Interviewer: What surface does this minibinder cover on its target, the host attachment protein from Rhodanobacteraceae?

The target sequence is: MTSTWILVADAARARVFESERRGGPWTVVSCLANPDGRAPGRDATTERAPRTMESVGSARHAIEPHTTLRDKSSERFARMLRDELDRGCTERRCEQLVLVAPPRFLGTLHGVLDKALRERISGELQNDFTALEELDVRERVMRELPV

The starting binder is: MTIKEIYEKLMEKVGDELSEGEKKRLKFFFKNLENRIDKLDPNDEEAIEDVIDSLEYFIKIAEAFLKSEEVQEAFEEAFEDLVKLFEEKLEENQ

Structure prediction before any mutation:
Amino acid sequence: MTSTWILVADAARARVFESERRGGPWTVVSCLANPDGRAPGRDATTERAPRTMESVGSARHAIEPHTTLRDKSSERFARMLRDELDRGCTERRCEQLVLVAPPRFLGTLHGVLDKALRERISGELQNDFTALEELDVRERVMRELPV
Amino acid sequence: MTIKEIYEKLMEKVGDELSEGEKKRLKFFFKNLENRIDKLDPNDEEAIEDVIDSLEYFIKIAEAFLKSEEVQEAFEEAFEDLVKLFEEKLEENQ
């Protein structure tokens, strides 16, 4: 049997689920909230202007080495999640890791995860499922990943 | 050109320069994007925003994996192909 942790997160909140076998029940291991995070909005970050296909296509001509920290609150929260996941690995309960988060927060997570955790990643979904009930989250994830 | 063809073309060009973890991350990205685009409803603004977010995420993946000018050019070509495919998908559903 392979113990899998499923992180379901966004920049404001996260749940960590544990599955001890594929197709088996999930249990909640941790619930975390961003201590700096009032709900994402005008006060925490500037809300992005509505985007169009034209703006995405025309705004990027070259991909360059470029690292910017635009939201220290989100980075700090991602480090909290990393530390929680590291504990799971130390306790041998996180043999595989699945990440479920919206694209922007996934990028932040990858920036802070260490090598040991990155090697355990067995699946990713680019979704914000933080508002879904546990059974709905499990159904949505199992539809796309072998968990 | 399909999502799978874009992925295969990119991997042919850069696969030998990427680690197993980097290749796995690209595979997850392209599989997720394919599912979203294949089922895209152009009247669903949230779904369109999700695809746009995915394309922006691709840029961040490319920046993190940038190892050479050759790799940069391959990722830029893949990005242009993805944008074109997404535009064609939107036009097909109108």
């Amino acid at each position: 049997m392979t113990s899998t942790w499923i992180l379901v997160a966004d920049a404001a909140r996260a749940r960590v689920f544990e599955s001890e076998r594929r197709g088996g029940p999930w249990t909640v291991v941790s619930c975390l909230a961003n201590p700096d995070g009032r709900a994402p909005g005008r006060d925490a970050t500037t809300e992005r202007a509505p985007r169009t296909m034209e703006s995405v296509g025309s705004a990027r001509h070259a991909i360059e080495p470029h690292t910017t920290l635009r939201d220290k609150s989100s980075e700090r929260f991602a480090r909290m999640l990393r530390d929680e996941l590291d504990r799971g690995c130390t306790e041998r309960r996180c043999e595989q890791l699945v990440l479920v988060a919206p694209p922007r927060f996934l990028g932040t997570l990858h920036g802070v995860l260490d090598k040991a955790l990155r090697e355990r990643i067995s699946g990713e979904l680019q979704n914000d499922f933080t508002a879904l009930e546990e059974l709905d989250v499990r159904e949505r994830v199992m539809r796309e990943l072998p968990v | 050109m399909t999502i799978k063809e874009i992925y295969e073309k990119l991997m042919e060009k850069v696969g030998d320069e990427l680690s197993e973890g980097e290749k796995k991350r690209l595979k997850f990205f392209f599989k997720n994007l394919e599912n979203r685009i294949d089922k895209l409803d152009p009247n669903d603004e949230e779904a369109i925003e999700d695809v746009i977010d995915s394309l922006e995420y691709f840029i961040k993946i490319a920046e993190a994996f940038l190892k050479s000018e050759e790799v940069q050019e391959a990722f830029e070509e893949a990005f242009e192909d993805l944008v074109k495919l997404f535009e064609e998908k939107l036009e097909e559903n109108q």

Designer: It covers a strand, a neighboring helix and an arginine-bearing stretch of loop and helix, mainly with its own second and third helices. Every structure and effect here comes from computation, with nothing measured in a lab.

Interviewer: Call the best design so far the template. What does F28S+N35K+L66W do to it?

Designer: Phe28 lies against target Ser122, Gly123 and Glu124, Asn35 grazes target Glu144, and Leu66 has no steady partner. The predicted effect is negative, with no reliable binding pose. Stripping the aromatic ring from the strand may be responsible, though that substitution isn't isolated.

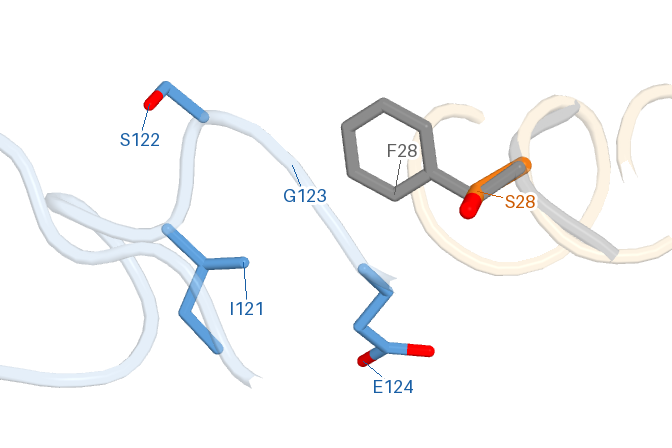
F28S, laid onto the earlier pose, with the old side chain gray, the new one orange and target Ile121 to Glu124 blue. Only one of the repeated predictions is pictured each time, with dashes for its possible hydrogen bonds; the text goes by what most predictions agree on, which may be fewer bonds.

Interviewer: What about R25E+D53V+E63Y?

Designer: Arg25 rests on target His110, Asp53 forms salt bridges with target Arg48 and Arg51, and Glu63 meets target Ile63. The prediction is strongly negative, and the binder cannot be placed confidently. Removing an acid beside two arginines is one plausible cause.

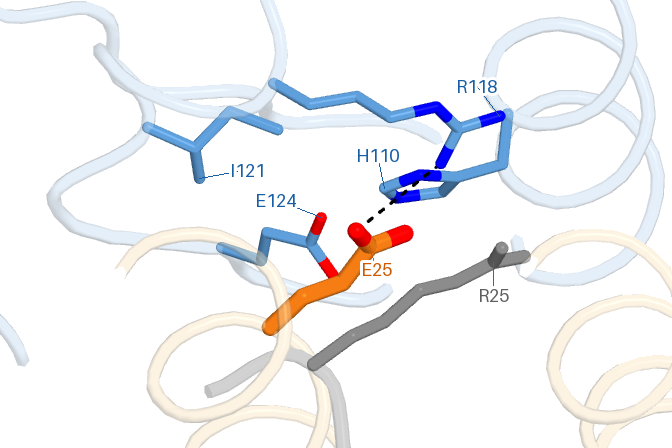
R25E beside target His110, Arg118, Ile121 and Glu124.

Interviewer: And N35R+E49D?

Designer: Asn35 skims target Glu144, while Glu49 pairs with target Arg51. This mutant comes out neutral. Arg35 now leans on Glu144, but the shorter Asp49 hardly reaches Arg51, so a gain and a loss may cancel.

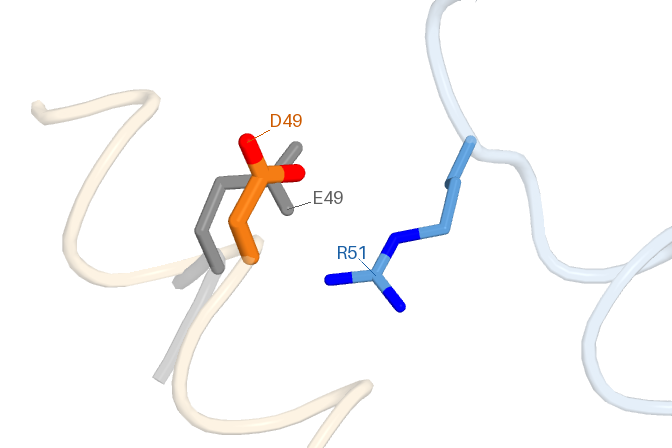
E49D beside target Arg51.

Interviewer: How does F29S+I59N+A62M fare?

Designer: Phe29 contacts target Gln126, and Ile59 and Ala62 both meet target Ile63. Little change is predicted. Asn59 keeps its contact, Ser29 mostly withdraws and Met62 has no steady partner. Binder Asp53 loses its salt bridges while Lys60 gains target Gly107; the contacts don't explain why these losses are tolerated.

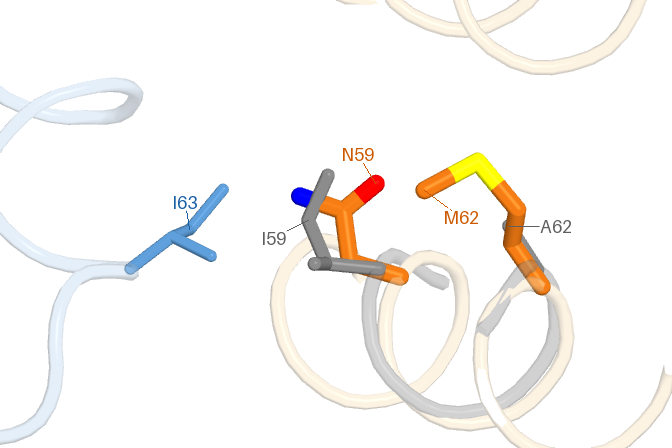
I59N+A62M near target Ile63, with the old binder laid onto the new pose.

Interviewer: What happens with D53K+L55K+I59L?

Designer: Asp53 sits by target Arg48, Arg51 and Pro103, Leu55 brushes target Val56, and Ile59 touches target Ile63. A large negative effect is predicted, and no dependable pose emerges. Lysine at 53 probably repels the arginines, which could cost more than merely losing salt bridges.

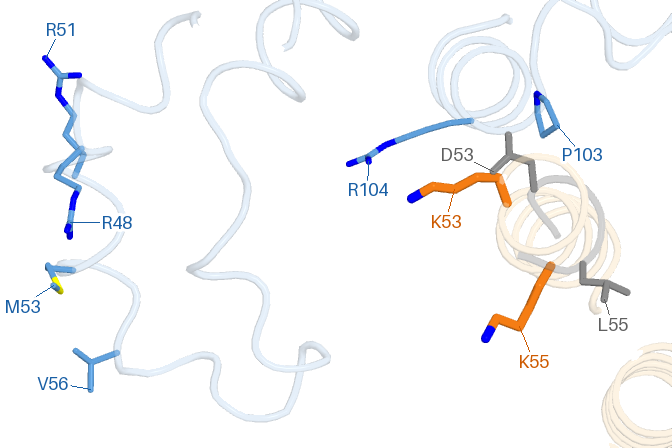
D53K+L55K among target Arg48, Arg51, Val56, Pro103 and Arg104.

Interviewer: And D50N alone?

Designer: Asp50 has no stable target contact, and the predicted effect is neutral. Asn50 just reaches target Pro103, while Ile59 leaves target Ile63. This charge appears dispensable.

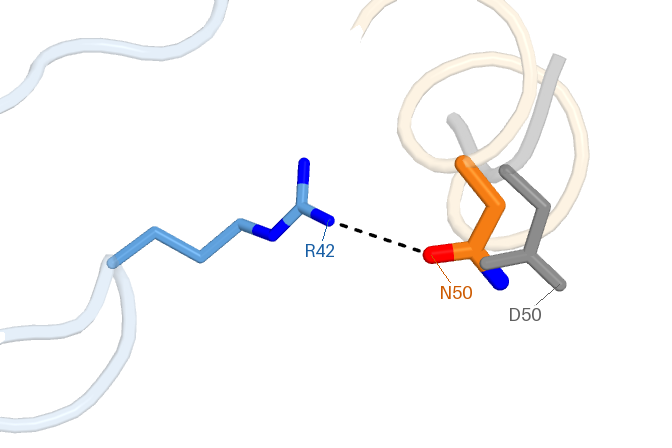
D50N with target Arg42.

Interviewer: What does R36F do?

Designer: Arg36, in the second helix, lightly touches target Gln126 and Asn127. The prediction is essentially unchanged. Phe36 settles against Gln126, Phe28 adds target Ile121, and Lys39 pairs with target Glu144, so extra contacts need not mean a better design. The starting binder remains the template.

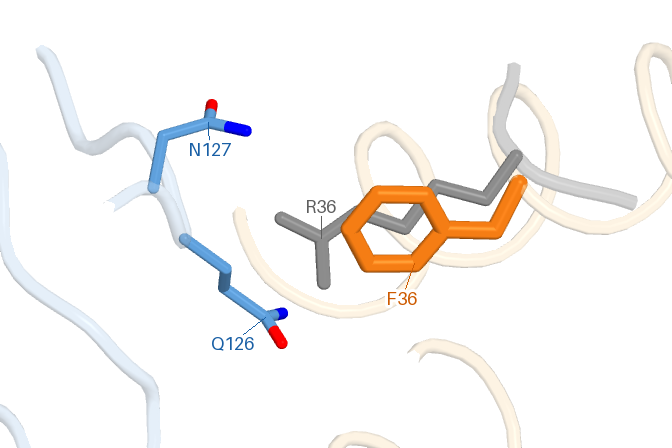
R36F beside target Gln126 and Asn127.

Interviewer: How about K24R+R25I+K27R?

Designer: Lys24 hydrogen-bonds to the backbone of target Ile121, Arg25 lies on target His110, and Lys27 lacks a steady partner. The predicted effect is positive, making this the template. Arg24 bonds to the backbones of target Glu119 and Ile121, and Ile25 nestles among target His110, Arg118 and Ile121. Arg27 stays unengaged, while binder Ser19 and Gly21 gain hydrogen bonds to Glu119. A hydrophobic residue may suit the spot beside Arg118 better than another positive charge, though Arg24 could also contribute.

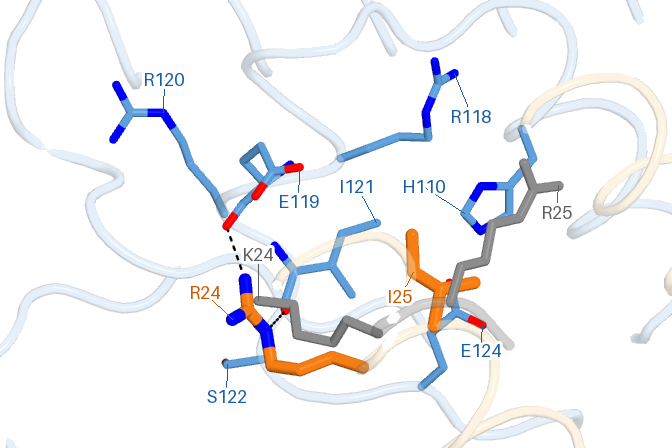
K24R+R25I with target His110, Arg118, Glu119 and Ile121.

Interviewer: What comes of E20I+A64I?

Designer: Glu20 only grazes target Glu119, as Ala64 does target His110 and Arg118. Here the predicted effect is strongly positive, and both substitutions carry forward. Ile20 remains marginal, but Ile64 and binder Ile61 now press against His110. Fuller burial of that ring seems the likely reason, although neither substitution appears alone.

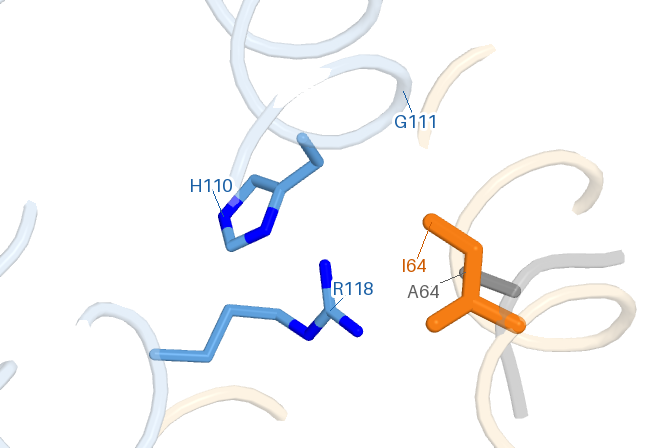
A64I near target His110, Gly111 and Arg118.

Interviewer: And I3V+R36F+E56D?

Designer: In this template Ile3 has no lasting target contact, Arg36 bonds to the backbone of target Gln126, and Glu56 skims target Arg104. The result is predicted to be neutral, so the template stays. Phe36 rests on Gln126, while Val3 and Asp56 hold no contact. New salt bridges, from Glu49 to target Arg48 and Asp53 to target Arg104, may offset packing lost at target Val56 and His110.

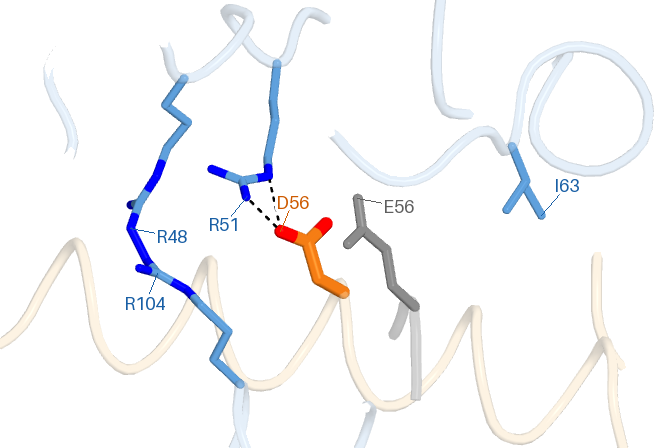
E56D with target Arg48, Arg51, Ile63 and Arg104.

Interviewer: What about I48Y+I64E?

Designer: Ile48 has no regular partner, and Ile64 covers target His110. This mutant's predicted effect is sharply negative. Tyr48 gains a hydrogen bond to the backbone of target Met53, but Glu64 only brushes His110 and binder Ile61 loses it. That suggests this patch needs nonpolar packing more than an acid, even with target Arg118 nearby.

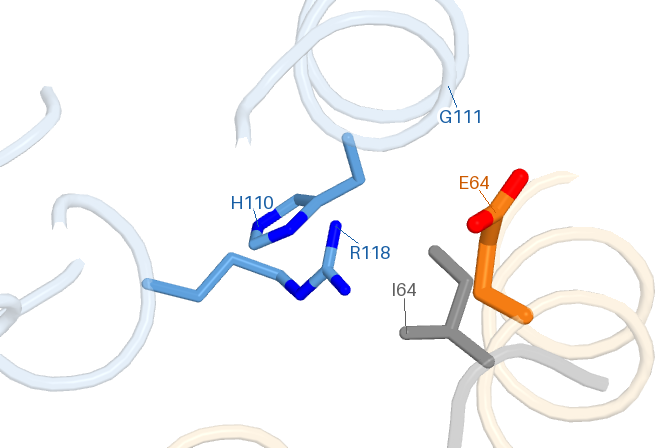
I64E near target His110, Gly111 and Arg118.

Interviewer: How does G21S+F28M+I52L compare?

Designer: The Gly21 backbone bonds to target Glu119, Phe28 spans target Ile121 to Glu124, and Ile52 meets target Thr52 and Val56. The prediction is negative. Leu52 still finds target Val56, along with Arg51 and Ile63, but Met28 scarcely reaches the strand. Ser21 touches Glu119, yet the hydrogen bonds to that residue disappear. Losing either those bonds or the flat ring could explain it.

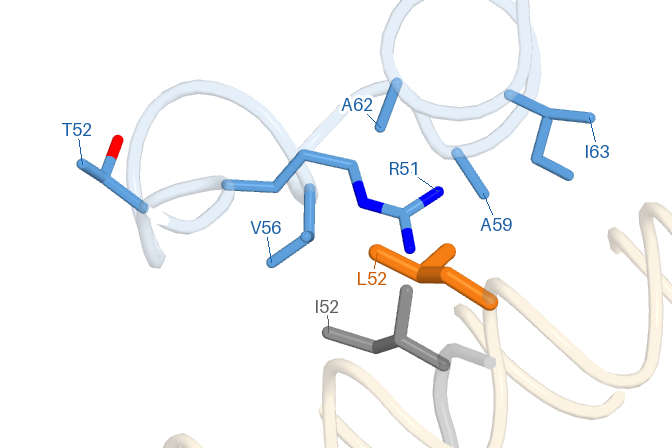
I52L among target Arg51, Thr52, Val56 and Ile63.

Interviewer: And I25Q+F28M?

Designer: Ile25 sits among target His110, Arg118 and Ile121, next to Phe28 on the target strand. The computed effect is strongly negative, leaving no trustworthy pose. A polar residue at 25 and a flexible one at 28 probably weaken adjacent anchors together.

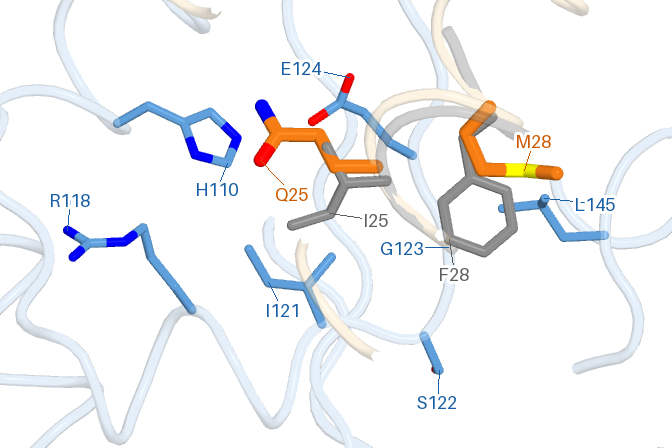
I25Q+F28M with target His110, Arg118 and Ile121 to Glu124.

Interviewer: What does I61L do?

Designer: Ile61, in the third helix, contacts target His110. A positive effect is predicted, and this mutant becomes the template. Leu61 keeps the same partner, while Leu55 loses target Val56, so the contacts don't explain the gain. Leucine may fit the ring better, and it generally favors helices more than isoleucine does.

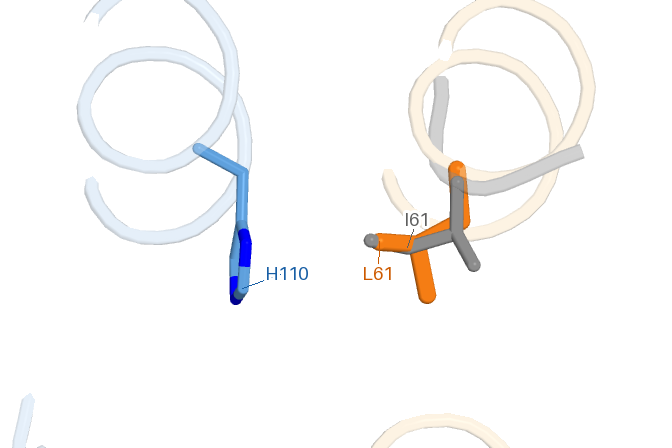
I61L beside target His110.

Interviewer: And L66G?

Designer: Leu66 lies in a loop without a steady target contact. The predicted effect is neutral, and the template stands. Gly66 is equally unengaged, suggesting the side chain matters little. Elsewhere, contacts with target Arg51 and Arg104 appear as Leu90 leaves target Met53.

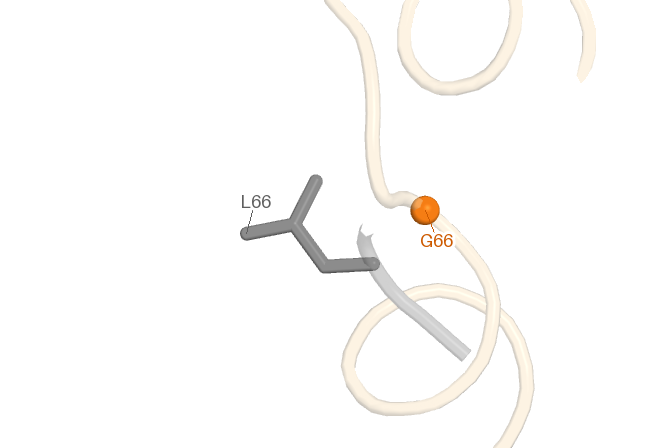
L66G, with no target residue close enough to draw.

Interviewer: What happens with N32K+R36I+F79M?

Designer: Asn32 hydrogen-bonds to the backbones of target Glu124 and Gln126, Arg36 also bonds to the latter, and Phe79 leans on target Arg60. The prediction is heavily negative. Lys32 only skims the target, and Ile36 and Met79 lose contact. Asparagine's amide can both donate and accept hydrogen bonds along a strand, which lysine cannot mimic, but any of the three substitutions may contribute.

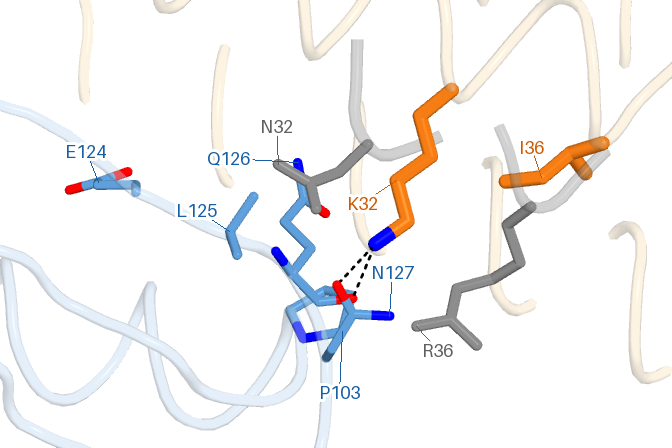
N32K+R36I with target Pro103 and Glu124 to Asn127.

Interviewer: Which design is best overall?

Designer: The one carrying E20I+K24R+R25I+K27R+I61L+A64I. Its predicted effect relative to the start is strongly positive, and its interface is modelled with confidence.

Its sequence is: MTIKEIYEKLMEKVGDELSIGEKRILRFFFKNLENRIDKLDPNDEEAIEDVIDSLEYFIKLAEIFLKSEEVQEAFEEAFEDLVKLFEEKLEENQ

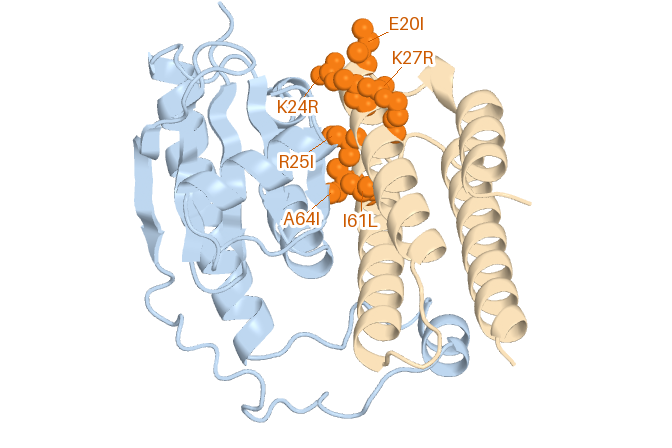
The whole final complex, with the target pale blue, the binder pale orange and side chains that differ from the start as orange spheres.

Interviewer: So what does this target want from a binder?

Designer: The predictions favor aliphatic side chains around target His110, supplied by binder Ile25, Leu61 and Ile64. Along the target strand and the residues leading into it, they favor an aromatic ring at binder position 28, flanked by backbone hydrogen bonds from Arg24 and Asn32. Binder Glu49, Asp53 and Glu56 offer acids to target Arg51 and Arg104, while Tyr57 lies along the target helix and Phe86 meets target Met53, though neither aromatic is varied.

Binder positions 36, 50 and 66 each tolerate a single substitution. The changes to avoid, all inferred from combined substitutions, are an acid or amide at 25, an acid at 64, valine or lysine at 53, lysine at 32 and loss of the ring at 28.